The starting design is a 63-residue minibinder that lays two helices against a BadM/Rrf2 family transcriptional regulator from Sulfurimonas. All structures and binding outcomes described here are computed predictions, not laboratory measurements.

Target sequence: MPLISTKGSYGLAAICELSKRKENSPMQIKEIALNANVPQNYLEQLLGKLRRAGLVESIRGAKGGYILARPPQDIKILDILMALEDDLKIVDTLVEHPILKLFFEDASESVKSIFNINMMELSAYQNKFLNYNI

Starting binder sequence: MEELIQQLANLEEAMPDYIDLNAQMVRENGPSPENAEKFREGIEEFDERMARLRERLARELAQ

In silico complex, binder last:
């Protein structure tokens, strides 16, 4: 089972789409689903989880949609993954060996720290891609 | 072709999760006709997307 499942990837893609919106303007779920290539009713469920985690807000009405609940620099990839993934475990097995238990706990924290990148830092990969492909 | 195979795999992984999320919602909030219809529409959307991808994949394999 991969550490990041399809729901994690889809949720991250949805947040990426919202992060592109100027002035944090609302984005309708149909547009998010089209741009992220995610089934719309599934995306609605994922956005529900993200809203309960305080990462997005819903705006009612004809001009409504979804917005980020915080600025992109205050939203970490880890926040999104923790809201959507059941677990970010490296090891599925309960480890009773004292030294291995300590090692796996440290390894797990190291993995979580890799995802401790905010949405603005993630956008820097666009520049890296453009520079590499010139 | 690899892109179509991956898109199909993504939907095949996501559909059980969508079913589980709906079951959790019904357990927490109780059944509702509106939510049941939304769920049926969501399942239909998964089925339609997967069918179109399988059809496109079958055409590419025939070439």
């Amino acid at each position: 089972m991969p550490l990041i499942s399809t729901k994690g990837s889809y949720g991250l893609a949805a947040i990426c789409e919202l992060s592109k919106r100027k002035e944090n303007s609302p984005m309708q779920i149909k547009e998010i689903a089209l741009n992220a290539n995610v089934p719309q009713n599934y995306l609605e469920q994922l956005l529900g989880k993200l809203r309960r985690a305080g990462l997005v807000e819903s705006i009612r009405g004809a001009k409504g949609g979804y917005i980020l609940a915080r600025p992109p620099q205050d939203i970490k990839i880890l926040d999104i993954l923790m809201a959507l993934e059941d677990d970010l475990k490296i090891v599925d097995t309960l480890v009773e060996h004292p030294i291995l238990k300590l090692f796996f706990e440290d390894a797990s924290e190291s993995v979580k720290s890799i995802f401790n990148i905010n949405m603005m830092e993630l956008s820097a990969y666009q520049n890296k891609f453009l520079n590499y492909n010139i | 072709m690899e892109e179509l195979i991956q898109q199909l795999a993504n939907l095949e992984e996501a559909m059980p999760d969508y079913i589980d999320l709906n079951a959790q919602m019904v357990r927490e909030n109780g059944p509702s006709p509106e939510n049941a219809e939304k769920f049926r529409e969501g399942i239909e959307e998964f089925d339609e997307r997967m069918a179109r991808l399988r059809e496109r994949l079958a055409r590419e394999l025939a070439q």

On the binder's first helix, Glu13 hydrogen-bonds to target Thr6, Asp17 forms a salt bridge with target Lys7, and Ala14, Asp17 and Tyr18 gather around target Tyr42. Leu11 meets Pro39 in a target loop, as do Glu45, Phe46 and Arg49 from the second helix. This binder is the initial working design, replaced whenever a variant is predicted to bind better.

The first design combines Leu21Ser and Phe46Tyr. Binder Leu21 only grazes target Tyr42, Gln45, Leu46 and Lys49, while Phe46 rests against target Pro39 and Tyr42. When both edits enter the binder, predicted affinity falls sharply, and no reliable pose emerges. The added hydroxyl may be hard to bury against those rings, but the loss of leucine could also be responsible.

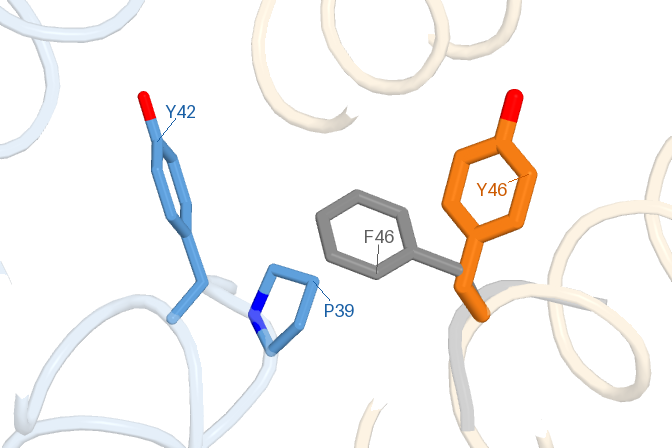
Phe46Tyr laid onto the earlier pose beside target Pro39 and Tyr42, with the old side chain gray, the new one orange and target residues blue. Only one of the repeated predictions is pictured each time, with dashes for its possible hydrogen bonds; the description keeps to bonds found in a majority of the models.

The next design pairs Glu45Leu with Phe46Leu. Binder Glu45 lies against target Pro39 and Gln40 and hydrogen-bonds to the latter's backbone, beside Phe46 on target Pro39 and Tyr42. Together the edits are expected to leave the binder holding far less tightly. It can no longer be placed with confidence, perhaps for want of the backbone bond, the aromatic ring or both.

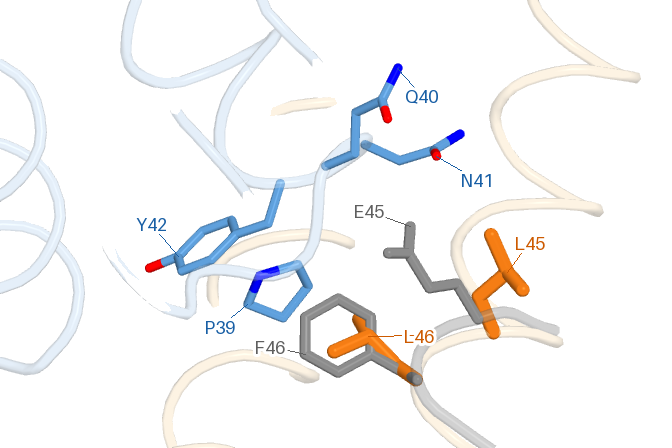
Glu45Leu and Phe46Leu with target Pro39, Gln40, Asn41 and Tyr42.

Tyr18Met replaces a first-helix ring that contacts target Asn41, Tyr42 and Gln45. Against the working design, this variant's computed affinity is much lower, and its pose is uncertain. A flexible methionine probably cannot stand in for the broad, rigid face of the ring.

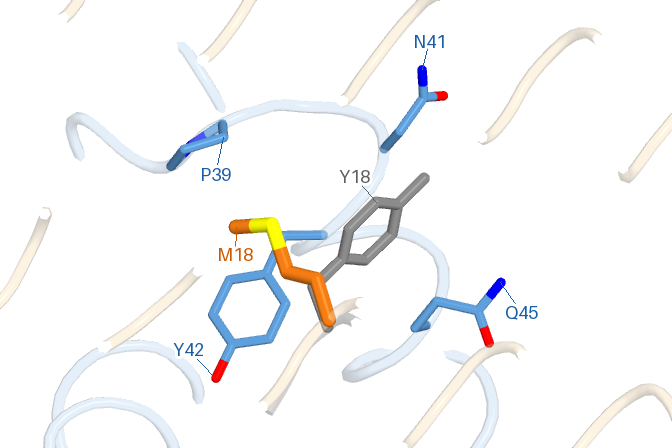
Tyr18Met laid onto the earlier pose, with target Pro39, Asn41, Tyr42 and Gln45.

Lys38His changes a second-helix residue that forms a salt bridge with target Glu44. With histidine in place, predicted affinity rises, and this becomes the working design. His38 hydrogen-bonds to target Glu44, and its backbone bonds to target Asn41. The shorter side chain may let the helix settle against the target while still offering the glutamate a partner.

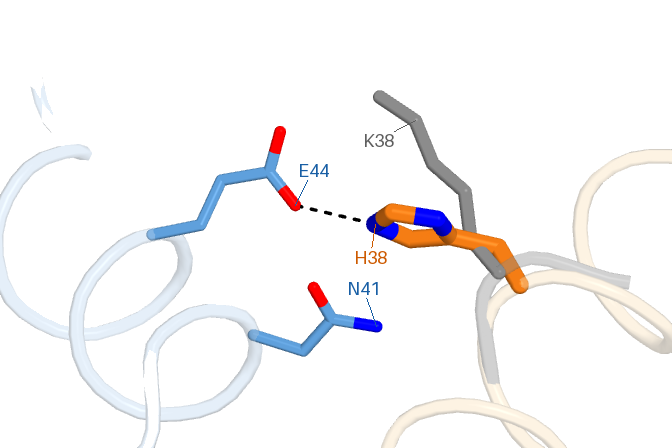
Lys38His with target Asn41 and Glu44.

Glu13Tyr alters a first-helix residue that sits against target Ser5 and Thr6, bonding to both the side chain and backbone of the threonine. The edit is predicted to loosen binding. Tyr13 only brushes target Thr6, although binder Ala14 now contacts that residue. The added packing apparently does not repay the hydrogen bonds that the carboxylate accepted.

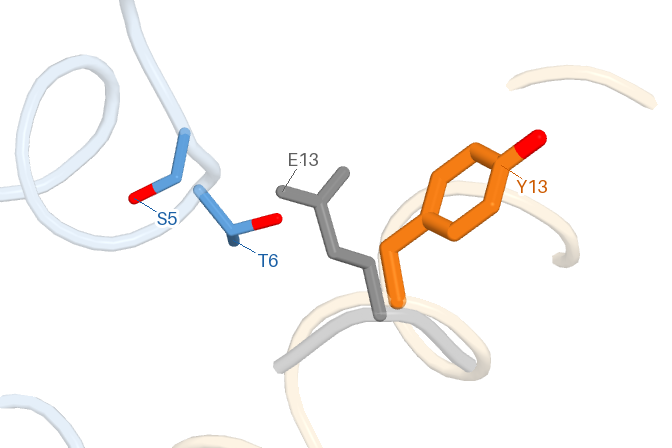
Glu13Tyr with target Ser5 and Thr6.

Met15Arg changes a first-helix position with no lasting target contact. The variant's modelled affinity is higher than the working design's, and the edit is carried forward. Arg15 has no persistent partner on the target either, so the contacts do not explain the gain.

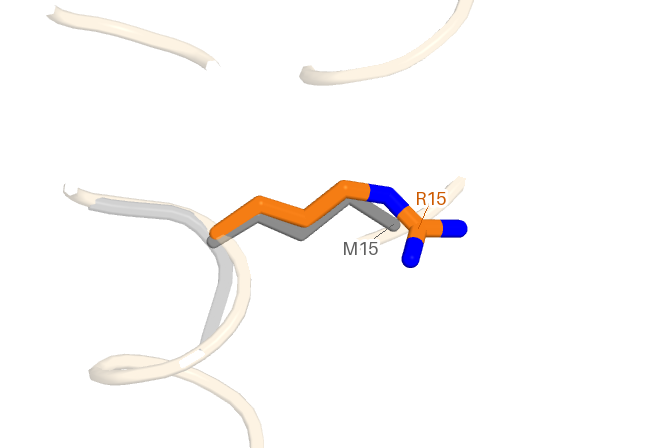
Met15Arg, with no target residue near enough to be drawn.

Glu41Gln removes the charge from a second-helix residue that lightly touches target Asn41. When the amide goes in, predicted affinity roughly holds, and the edit is not kept. Binder Gln41 makes the same faint contact, suggesting that charge matters little here.

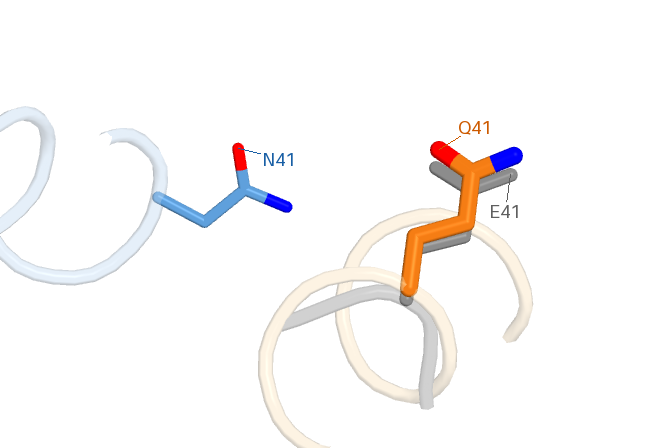
Binder edit Glu41Gln beside target Asn41.

Tyr18Phe takes the hydroxyl off the binder ring that lies against target Asn41, Tyr42 and Gln45. This is expected to leave the binder less tightly bound. Phe18 keeps the same neighbours, so no lost contact accounts for the decline. Since methionine here costs the pose itself, the ring seems to provide the fit, with the hydroxyl adding something less evident.

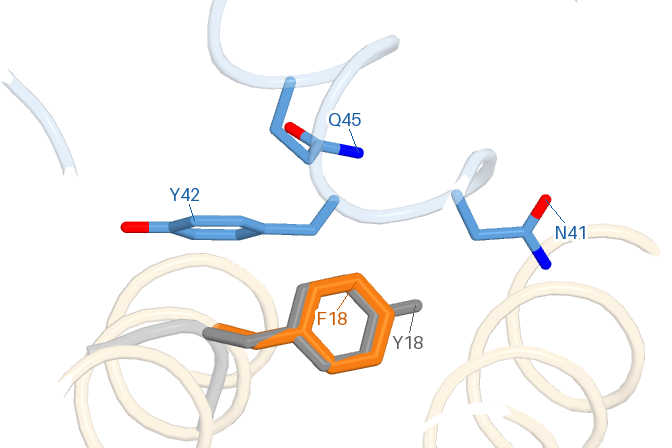
Tyr18Phe with target Asn41, Tyr42 and Gln45.

Arg49His shortens a second-helix residue that reaches along the target loop, hydrogen-bonding to Asn37 and the Val38 backbone and leaning on Pro39. Relative to the working design, computed affinity is lower. His49 loses the bonds and only skims target Pro39, probably because it lacks arginine's reach and spread of hydrogen-bond donors.

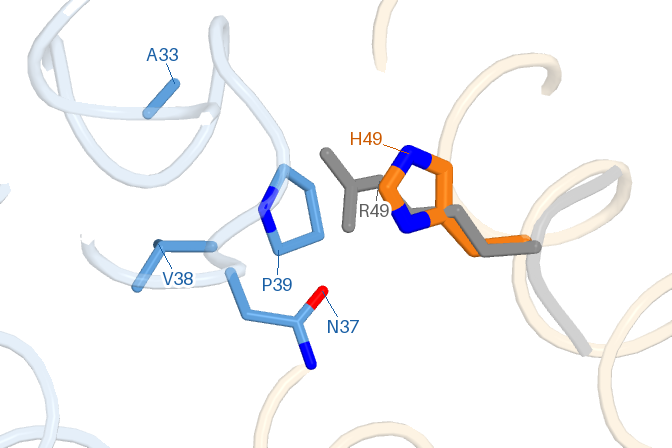
Arg49His with target Ala33, Asn37, Val38 and Pro39.

Another design joins Leu21Asn and Glu45Gln. Binder Leu21 is in marginal contact with target Tyr42, Gln45 and Lys49, while Glu45 rests on target Pro39 and Gln40 and bonds to the backbone of target Gln40 and Asn41. When both amides are introduced, predicted affinity rises, and the pair enters the working design.

Asn21 hydrogen-bonds to target Gln45 and Lys49, and the backbone of binder Tyr18 gains a bond to that same glutamine. The binder's own Gln45 keeps the backbone bonds and adds packing and a side-chain bond with target Asn41. Amides both donate and accept hydrogen bonds, which plausibly suits this polar target helix, though neither edit can be credited alone.

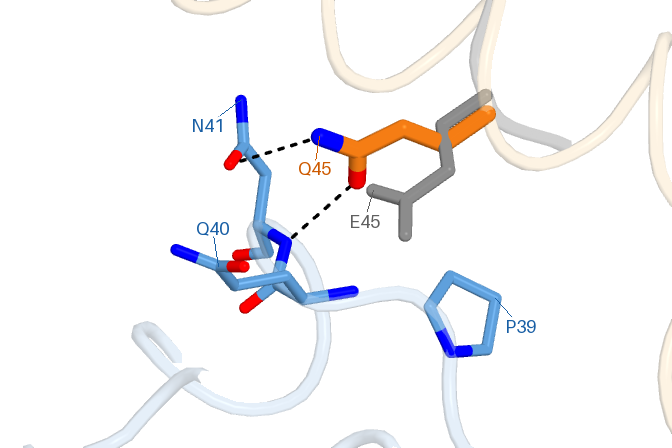
Glu45Gln with target Pro39, Gln40 and Asn41.

Phe46Asp puts a small acid in place of the binder ring that covers target Pro39 and Tyr42. The edit is predicted to weaken binding greatly, and no dependable pose remains. Burying a charge against these rings is likely to be costly, and this single edit supports a need for nonpolar bulk here.

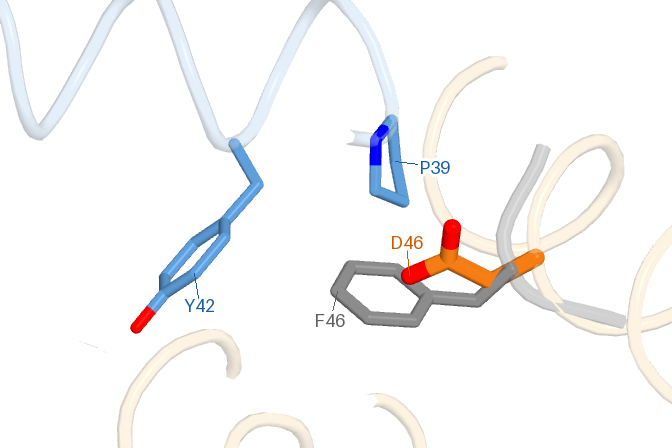
Phe46Asp laid onto the earlier pose, with target Pro39 and Tyr42.

Asp17Gly comes together with Arg49Leu. Binder Asp17 pairs with target Lys7 and both touches and hydrogen-bonds to target Tyr42, while Arg49 engages the target loop from Asn37 to Pro39. This variant's modelled affinity is far below the working design's. The binder shifts, Gly17 makes no stable contact, Leu49 keeps only the packing against target Pro39, and binder Asn10 loses its contact with target Tyr10. Lost polar bonds at either site may contribute, as may glycine's tendency to destabilize helices.

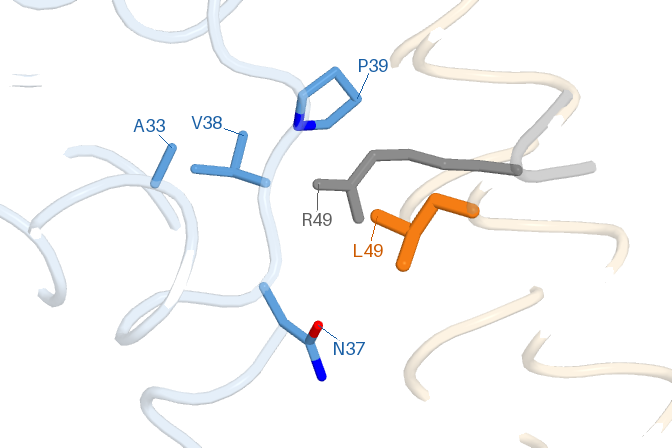
Arg49Leu with target Ala33, Asn37, Val38 and Pro39.

The next design carries Asn21Leu and His38Ser. Binder Asn21 bonds to target Gln45 and Lys49, and His38 engages target Asn41 and Glu44. With these edits in the binder, predicted affinity drops steeply. Leu21 returns to glancing contacts, binder Tyr18 loses its backbone bond to target Gln45, and Ser38 retains only its backbone bond to target Asn41. Leucine's side chain cannot hydrogen-bond and serine is probably too short to reach target Glu44, but their effects cannot be separated.

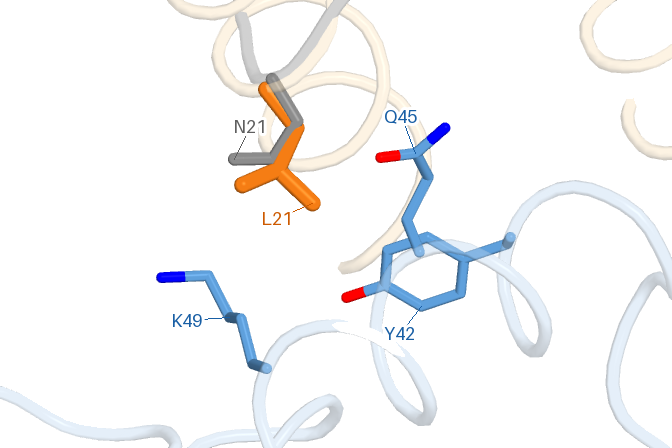
Asn21Leu with target Tyr42, Gln45 and Lys49.

Gln45Ile replaces the binder amide that bonds to the backbone of target Gln40 and Asn41 and to the Asn41 side chain. The binder is expected to hold less tightly as a result. Ile45 simply rests on target Pro39. Binder His38 trades packing for a hydrogen bond at target Asn41, and Arg49 loses its bonds to the target loop. A branched hydrocarbon thus seems to leave polar groups unpartnered and to disturb neighbouring contacts.

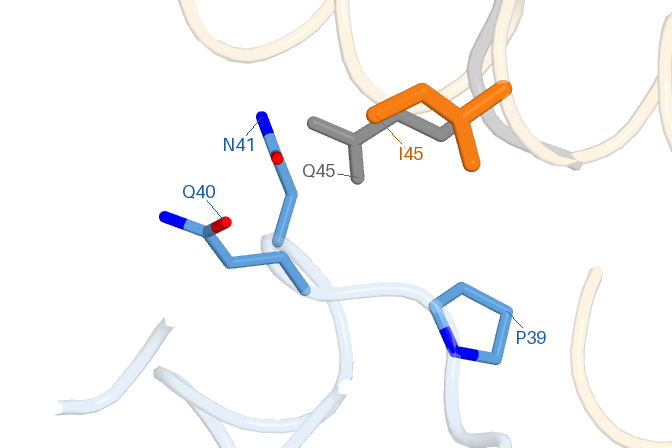
Binder edit Gln45Ile with target Pro39, Gln40 and Asn41.

Gln7His and Arg49Tyr approach the target loop from different helices. Binder Gln7 just reaches target Asn37, while Arg49 bonds to that residue and the target Val38 backbone. Compared with the working design, the variant has much lower computed affinity. His7 lies against target Asn37 and bonds to its backbone, but Tyr49 merely grazes target Ala33 and the loop. Binder Gln45 gains contact with target Gln40 but loses its side-chain bond to target Asn41, and binder Asn10 comes off target Thr6. Losing arginine is a plausible cause, though His7 may share in it.

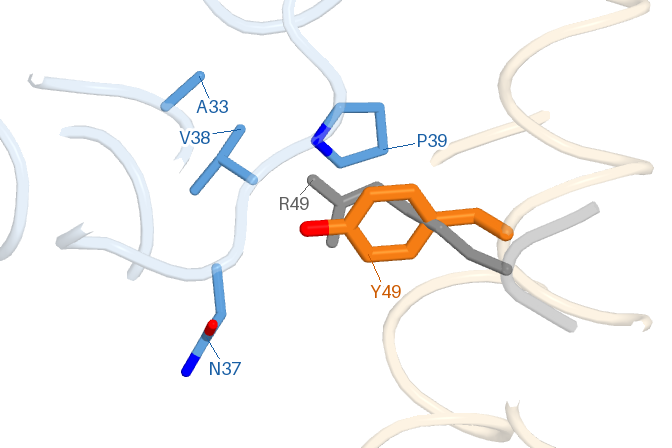
Arg49Tyr with target Ala33, Asn37, Val38 and Pro39.

Glu13Asn and Ala14Leu change neighbours on the first helix, where Glu13 contacts target Ser5 and bonds to target Thr6, and Ala14 meets target Tyr42. The pair is predicted to leave binding weaker. Asn13 keeps a side-chain bond to target Thr6 but loses the backbone bond and the serine contact. Leu14 spreads over target Thr6, Lys7, Tyr10 and Tyr42, binder Asn10 gains a bond to target Tyr10, and Arg49 gains packing with target Val38. The lost backbone bond, or crowding by leucine, may outweigh these additions.

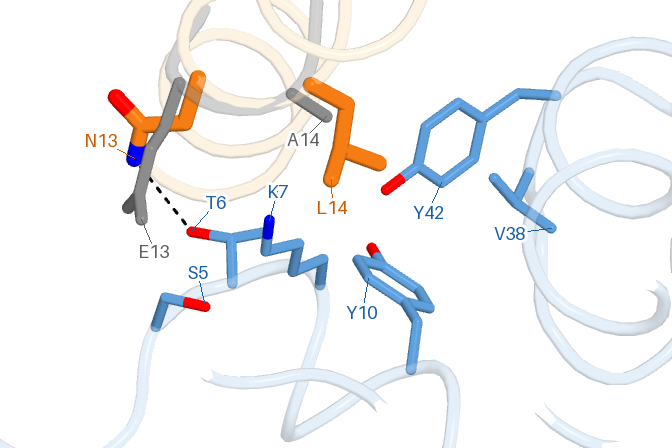
Glu13Asn and Ala14Leu with target Ser5, Thr6, Lys7, Tyr10, Val38 and Tyr42.

The best design overall carries Met15Arg, Leu21Asn, Lys38His and Glu45Gln. Its interface is confidently modelled, and it is predicted to bind far better than the starting design.

Final binder sequence: MEELIQQLANLEEARPDYIDNNAQMVRENGPSPENAEHFREGIEQFDERMARLRERLARELAQ

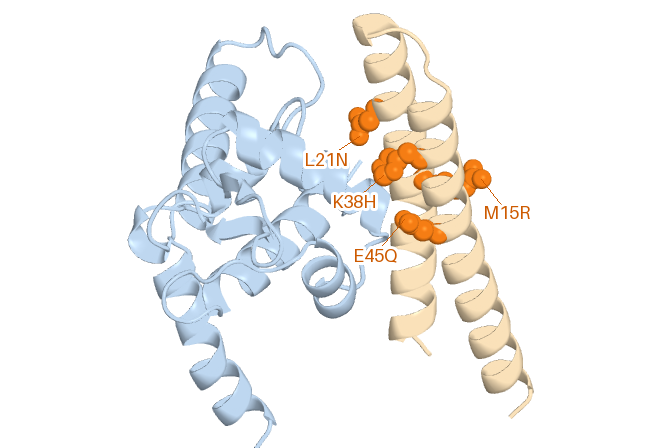
The final complex, with the target pale blue, the binder pale orange and side chains that differ from the start as orange spheres.

For this target, the predictions favor an aromatic centre surrounded by hydrogen bonds. At the centre, binder Phe46 covers target Pro39 and Tyr42, and Tyr18, preferred over both phenylalanine and methionine, lies along the adjoining target helix. Binder acids at positions 13 and 17 meet target Thr6 and Lys7, and a long donor, Arg49, reaches the target loop. Histidine at binder position 38 and amides at 21 and 45, the latter introduced as a pair, suit target Asn41, Glu44, Gln45 and Lys49. Arginine is also favored at binder position 15, without an evident interface role.

The predictions disfavor an acid at binder position 46, loss of the ring at 18, and rings or hydrocarbons in place of the hydrogen-bonding side chains at 13, 45 and 49. They favor preserving bonds to the target's backbone over adding contacts at their expense.